# Tuning a nanobody against an Rv2179c-like exoribonuclease domain

The target is a 3'-5' exoribonuclease Rv2179c-like domain-containing protein from Hyphomicrobiales.

Target sequence: MRDLMIDIETLGSRPGSVILSIGAVTFDAETGQLGDEFYSAIDPETAVSIGLTTDVATMMWWMKQSEDARRAAFCGERHLAPVLIEFAEFVRSADASRVWAKPPSFDLVLLEAAFRACILPVPWHFRTHRDCRTIFDLTNTKQPDVGTAHNALDDAKGQALGVIAAYSTLGGNLPPQEQPNDGTRRTFVIPDGQYAVLDEDGRATGEVRPLPTPQEPSGGAT

Starting nanobody: QVQLVESGGGSVQAGGSLRLSCAASGSTISDYTLAWFRQAPGKGREGVAVISRSTKYADAVKGRFTISQDNAKNTLYLQMNSLKPEDTAMYYCAARRSDRGYIIGLNEKLYDYWGQGTQVTVSS

Structure prediction before any mutation:
Amino acid sequence: MRDLMIDIETLGSRPGSVILSIGAVTFDAETGQLGDEFYSAIDPETAVSIGLTTDVATMMWWMKQSEDARRAAFCGERHLAPVLIEFAEFVRSADASRVWAKPPSFDLVLLEAAFRACILPVPWHFRTHRDCRTIFDLTNTKQPDVGTAHNALDDAKGQALGVIAAYSTLGGNLPPQEQPNDGTRRTFVIPDGQYAVLDEDGRATGEVRPLPTPQEPSGGAT
Amino acid sequence: QVQLVESGGGSVQAGGSLRLSCAASGSTISDYTLAWFRQAPGKGREGVAVISRSTKYADAVKGRFTISQDNAKNTLYLQMNSLKPEDTAMYYCAARRSDRGYIIGLNEKLYDYWGQGTQVTVSS
């Protein structure tokens, strides 16, 4: 599988916040297959004991969530460091070229701070980061609901299905690299042989089209 | 250290059924995520089914194969129905410790312990 989706649940929004759970799924954005899954909840006291922090706004937000979501998030009994070691092993075994989150500046950055707090190496290279929010906005993709909202694994699976849908939209909506001359239309080519449609003022319409000679787009590994 | 021994392989005509067993010793299988893998001649080893808190199947075997375990007998099973010539392979039992978390996957790199395998041959 070329892609890895990661989602976390936390007691704060900043690097150094307590991680409550980690969910991850391997997938292939081009073939539409979901793969291997990881889930672990973490005892929040073990994260606090090494200096990770909580915030009140986030705790109050959890009070408003469903009982099922709270039970899954707060019943963790595992120590943070062993969970991070096992998660790093899962990430390395996936050998994904793209590591996705919604967004990486939250999930991946907070995880990197947790790895550093445990004196553990981060298991991915920063160049592998991919942003679900950017691709969903570009393709006007609505992420499907999966299982329990705010469950880290269910949310990761929903995000991966969203990215698969976004890739299908891009593959179906861009012309071939070599575009027939149609006169006045303004376009720009996205690296995977797709183009964004512009209005007469040169603004992106949010529509992406295949090149005029439709073909299945090649994989867009980075 | 868990030790795994497969049995129940053999030859069968297409459309037939077999049940594979994997006897575990040295540890309790309830402490492990358990899987079946297979390797056809000249091919890479591929995941067939995994059992943990839930089950996962390769697309090629969905609806035909059933993974199960009996913790009292310390044994993993693979019920294989509607067998096809493409199912001809050496079948391996695999295990990974699950007391550290929840993993469901068909990637062979996730598994630390392996049996020697049992041959399944499906003739046309």

Every structure and binding effect described here comes from computation, not measurement.

## CDR3 along the target's strand

The first step is Y102D, in the binder's CDR3 loop (numbering is sequential along each chain, not an antibody scheme). Tyr102 makes a backbone-to-backbone hydrogen bond with Tyr39, in a strand of the target, and rests against both that residue and the target's Leu153. The binder with Y102D is predicted to fall far short of the incumbent, the best design so far. It has no reliably modelled position on the target. A short, charged aspartate is probably a poor cover for the largely nonpolar surface under the ring.

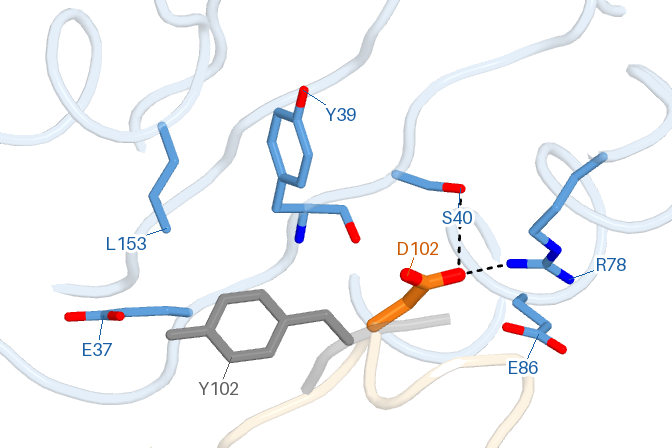
Y102D, with the old side chain in gray, the new one in orange and target residues, including Tyr39 and Leu153, in blue. Only one of the repeated predictions is pictured each time, with dashes for its possible hydrogen bonds; a bond that most other predictions lack is treated as absent in the text.

Next comes R100Q/I103M. The binder's Arg100 leans on the target's Arg78, while Ile103 nestles among the target's Phe38, Glu86 and Phe90. If the binder takes on both swaps, its engagement is expected to be severely impaired. No dependable binding arrangement emerges, and the loss cannot be pinned on either swap alone.

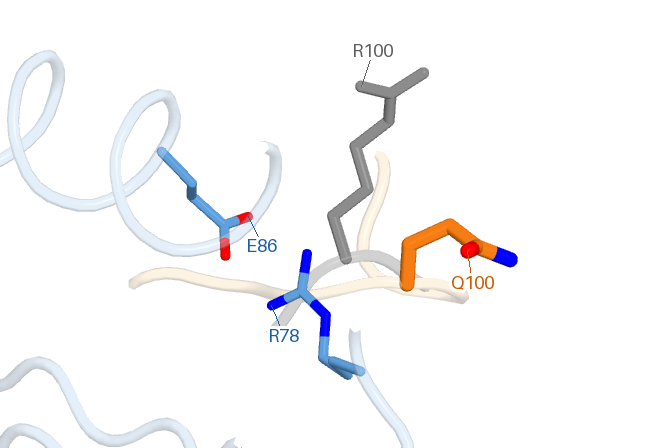
R100Q near the target's Arg78 and Glu86, with the variant laid onto the earlier design's pose.

G101H replaces a glycine that only grazes the target's Tyr39 and Arg78. With this swap engineered in, the target is predicted to find the binder a much looser partner. Where the variant sits is uncertain. There may be no room for a bulky side chain here, or the loop may need a backbone bend that comes easily only to glycine.

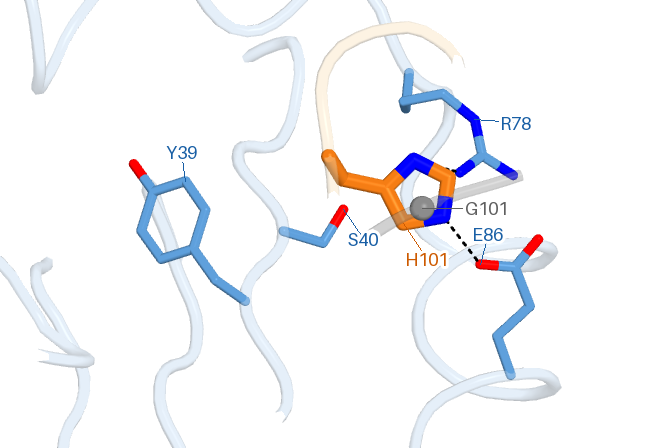
G101H with the target's Tyr39, Ser40, Arg78 and Glu86.

## Between the strand and the helix

K56V/I103V pairs a swap in CDR2, where Lys56 hydrogen-bonds to the backbone of the target's Gly35, with a trim of the isoleucine touching the target's Phe38, Glu86 and Phe90. In the modelling, this variant binds less strongly than the incumbent. Its placement is too uncertain to read contacts from. Valine cannot make lysine's side-chain hydrogen bond and fills less space than isoleucine, so either change could be responsible.

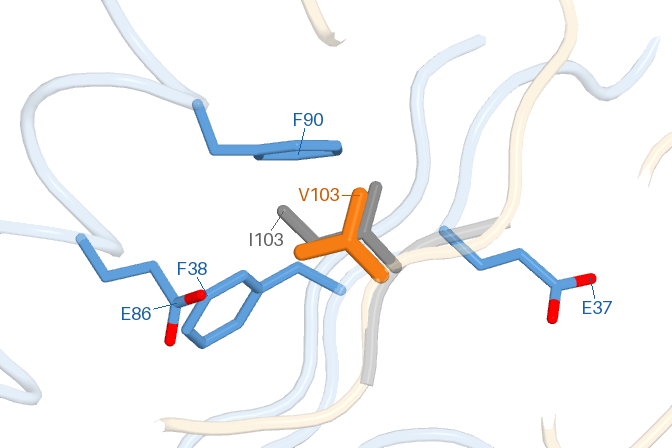
I103V among the target's Glu37, Phe38, Glu86 and Phe90.

I103Y puts an aromatic ring where the isoleucine meets Phe38 on the target's strand and Glu86 and Phe90 on its helix. The computed result is tighter binding, and this variant becomes the incumbent.

Tyr103 keeps only Phe90 as a packing partner, and the surrounding contacts rearrange. The binder's Asn107 trades a hydrogen bond to the backbone of the target's Ser93 for one to Glu89. Its Arg96 loses a salt bridge to that glutamate, and its Leu106 loses a backbone hydrogen bond to the target's Asp36. The binder's Arg96 and Arg100 also now lie near the target's Arg78, all positively charged. The contacts alone do not explain the gain, though a good fit between two aromatic rings may outweigh these costs.

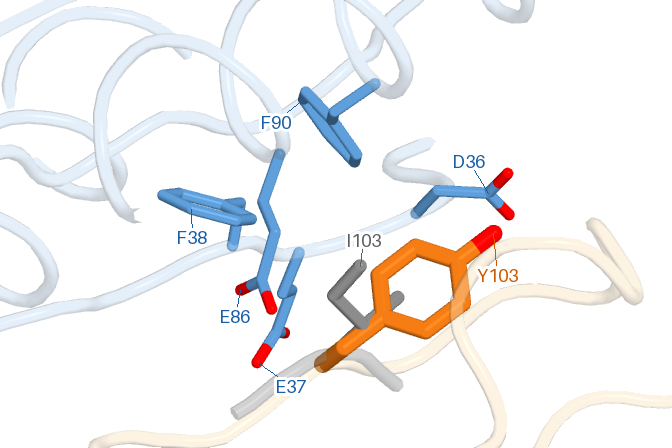
I103Y with nearby target residues, including Phe38, Glu86 and Phe90.

Y103T exchanges the ring resting on the target's Phe90 for a small, branched side chain. The binder with Y103T underperforms the incumbent by a wide predicted margin. Thr103 still reaches Phe90, but the binder shifts. Its Leu106 and Asn107 return to their earlier hydrogen bonds, the link to the target's Glu89 disappears, and the backbone of its Asp99 bonds to the target's Arg78. Even the crowding of positive charges eases, which suggests that a substantial side chain at 103 matters more than these polar details.

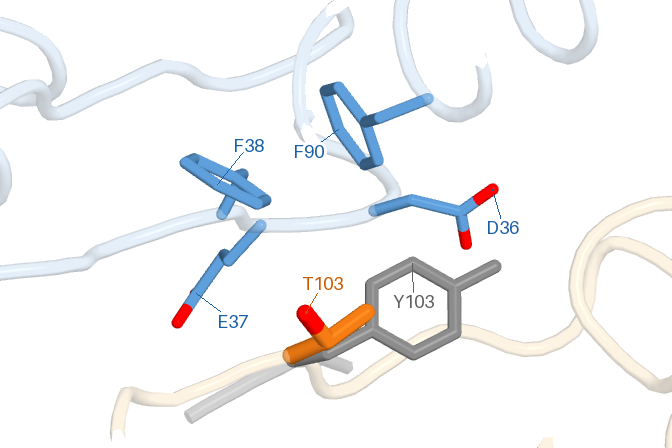
Y103T beside the target's Asp36, Glu37, Phe38 and Phe90.

## Around the target's Asp36 and Glu37

I104F alters a residue whose backbone hydrogen-bonds to that of the target's Glu37. If the binder takes on I104F, its predicted engagement is roughly preserved, so the incumbent stays. Phe104 keeps the bond and also lays its ring against Glu37. A backbone bond needs no particular side chain, which may explain the tolerance, and the added packing seems to count for little.

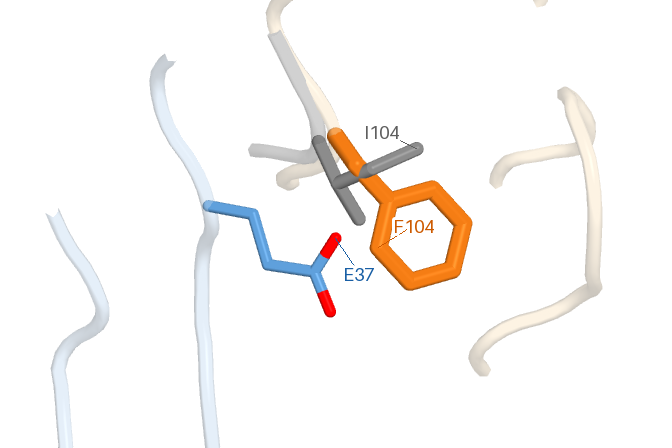
I104F next to the target's Glu37.

Y102H changes a tyrosine that, in the incumbent, hydrogen-bonds to the target's Glu37, lies against Glu37, Tyr39 and Leu153, and pairs its backbone with Tyr39. The target is expected to find this variant a looser partner. His102 holds on to Tyr39 but loses Glu37 and Leu153. Elsewhere, the binder's Tyr103 gains a hydrogen bond to the target's Asp36, while Asn107 lets go of the target's Glu89. Taken with Y102D, this suggests that the site favors tyrosine's reach and broad ring, which histidine only partly supplies.

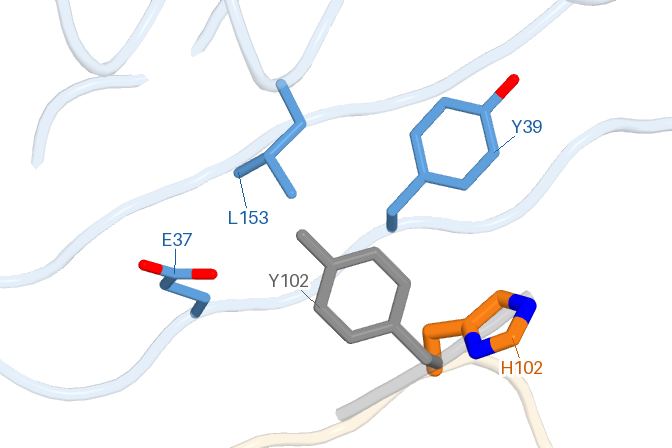
Y102H with the target's Glu37, Tyr39 and Leu153.

K56A removes the CDR2 lysine, which now forms a salt bridge with the target's Asp36. The variant is computed to bind about as strongly as the incumbent, and the swap is not carried forward. Ala56 makes no lasting contact with the target. The bridge is apparently worth little, as is common when water can satisfy both charges nearly as well.

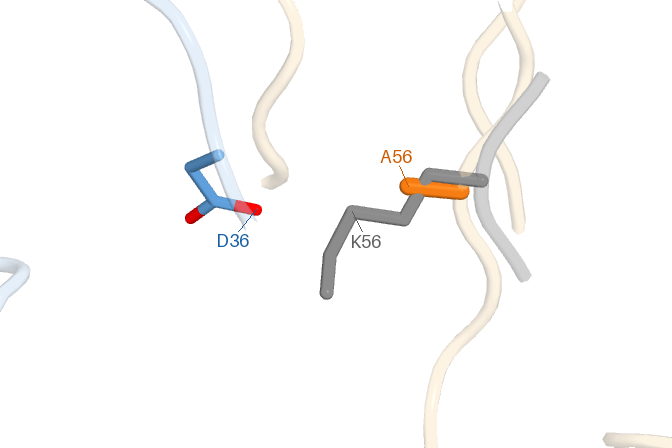
K56A near the target's Asp36.

## The target's Arg78 loop and the neighboring helix

The next step is R100A/I104F. The binder's Arg100 hydrogen-bonds through its backbone to the target's Ser40 and sits near the target's Arg78, while Ile104 pairs with the backbone of the target's Glu37. The computation gives tighter binding, and both swaps join I103Y in the incumbent.

The backbone of Ala100 now bonds to Arg78, and Phe104 again adds packing against Glu37. Since I104F alone changes little, the gain probably comes from R100A, though the two could cooperate. Removing a positive charge from beside Arg78 plausibly relieves repulsion.

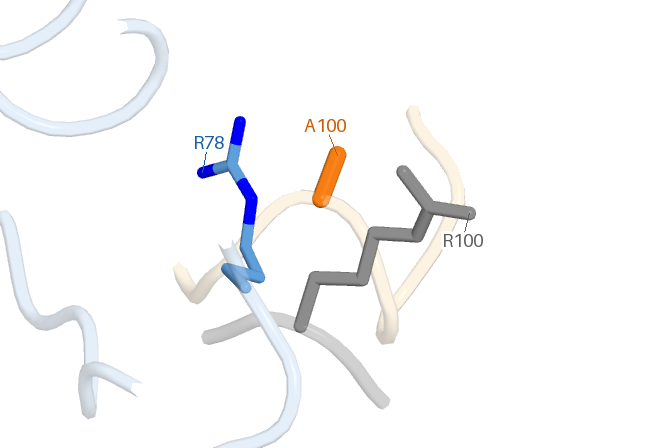
R100A beside the target's Arg78.

L110A shortens a leucine that lies across Glu86, Glu89 and Phe90 on the target's helix. The binder with L110A is predicted to trail far behind the incumbent. It no longer settles into a clear position, probably because a lone methyl group cannot cover that patch of helix.

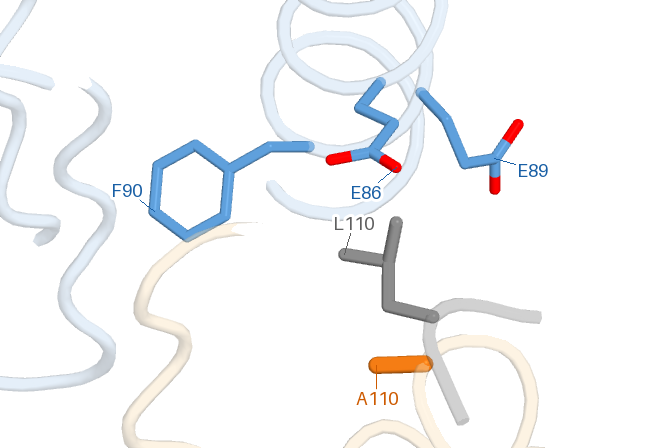
L110A with the target's Glu86, Glu89 and Phe90.

D99Y replaces an aspartate that just brushes the target's Arg78. If the binder takes on this swap, its engagement is expected to be impaired. Tyr99 makes the same glancing contact, so the contacts offer no explanation. One possibility is that the aspartate's negative charge helps near the arginine, even without a salt bridge.

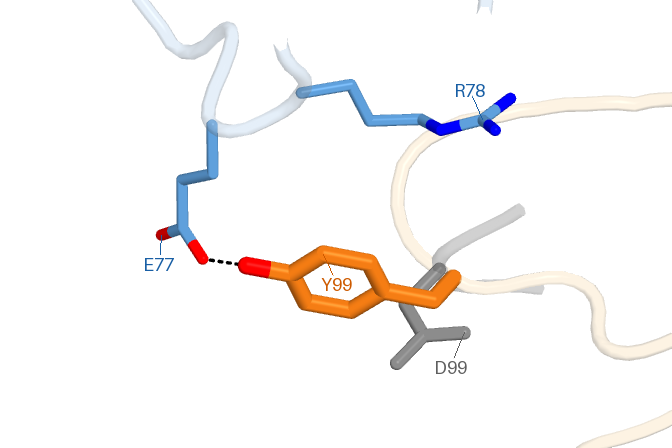
D99Y near the target's Glu77 and Arg78.

L110F puts a ring in place of the leucine spanning the target's Glu86, Glu89 and Phe90. With L110F engineered in, the target is predicted to find the binder a tighter partner, and the variant takes over as incumbent. Phe110 keeps those neighbors and also reaches the target's Phe38, although the binder's Asn107 stops touching the target's Ser93. Alongside the alanine result, this points to a site that rewards being filled with nonpolar bulk.

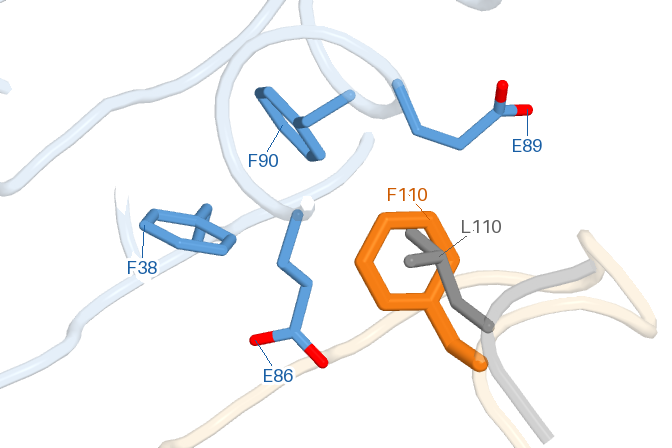
L110F among the target's Phe38, Glu86, Glu89 and Phe90.

Y103S replaces the tyrosine lying against the target's Phe90 with serine. As modelled, the variant binds far less strongly than the incumbent, and it cannot be placed on the target with any certainty. Like threonine, serine offers a hydroxyl without a ring, so the ring's bulk is probably what makes tyrosine useful here.

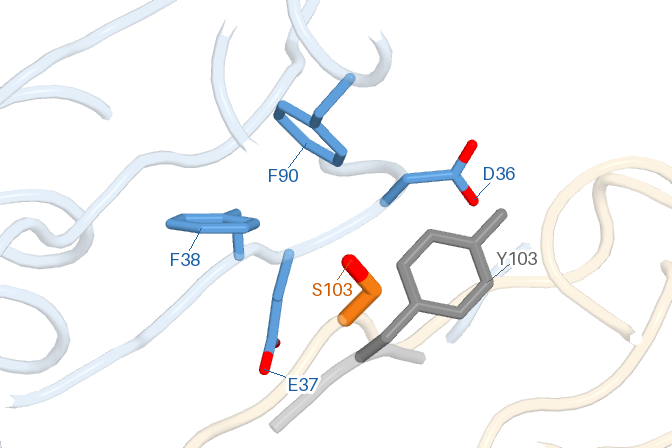
Y103S beside the target's Asp36, Glu37, Phe38 and Phe90.

## The interface as a whole

The best design carries R100A/I103Y/I104F/L110F. It is predicted to bind far better than the starting nanobody, and its interface is modelled with confidence.

Final sequence: QVQLVESGGGSVQAGGSLRLSCAASGSTISDYTLAWFRQAPGKGREGVAVISRSTKYADAVKGRFTISQDNAKNTLYLQMNSLKPEDTAMYYCAARRSDAGYYFGLNEKFYDYWGQGTQVTVSS

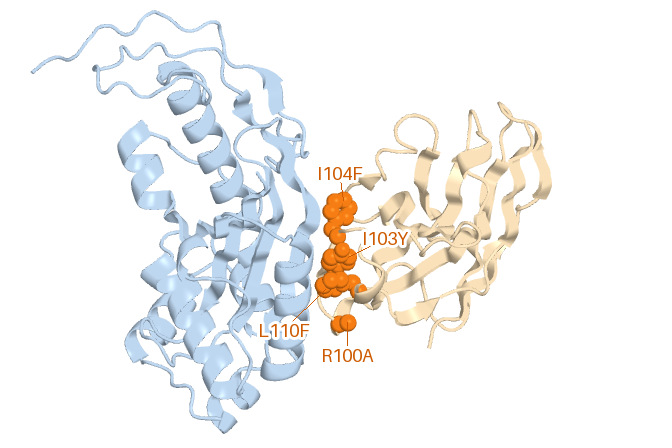
The final complex, with the target in pale blue, the binder in pale orange and the side chains changed by R100A/I103Y/I104F/L110F as orange spheres.

The predictions favor a CDR3 that pairs its backbone with the target's strand at Glu37 and Tyr39 and sets large rings against the surface on either side. Binder positions 102, 103 and 110 appear to carry the interface. Of the residues tried, tyrosine does best at 102, where it spans the target's Glu37, Tyr39 and Leu153. Tyrosine also leads at 103, against the target's Phe90, and phenylalanine leads at 110, bridging the target's Phe38 and its helix.

Near the target's Arg78, the favored binder has aspartate at 99, a small neutral alanine at 100 and glycine at 101. Position 104 accepts isoleucine or phenylalanine with its backbone bond intact, and the salt bridge from position 56 looks optional. The predictions argue against small side chains at 103 or 110, aspartate or histidine at 102, added bulk at 101, tyrosine at 99 and, more tentatively, a positive charge at 100.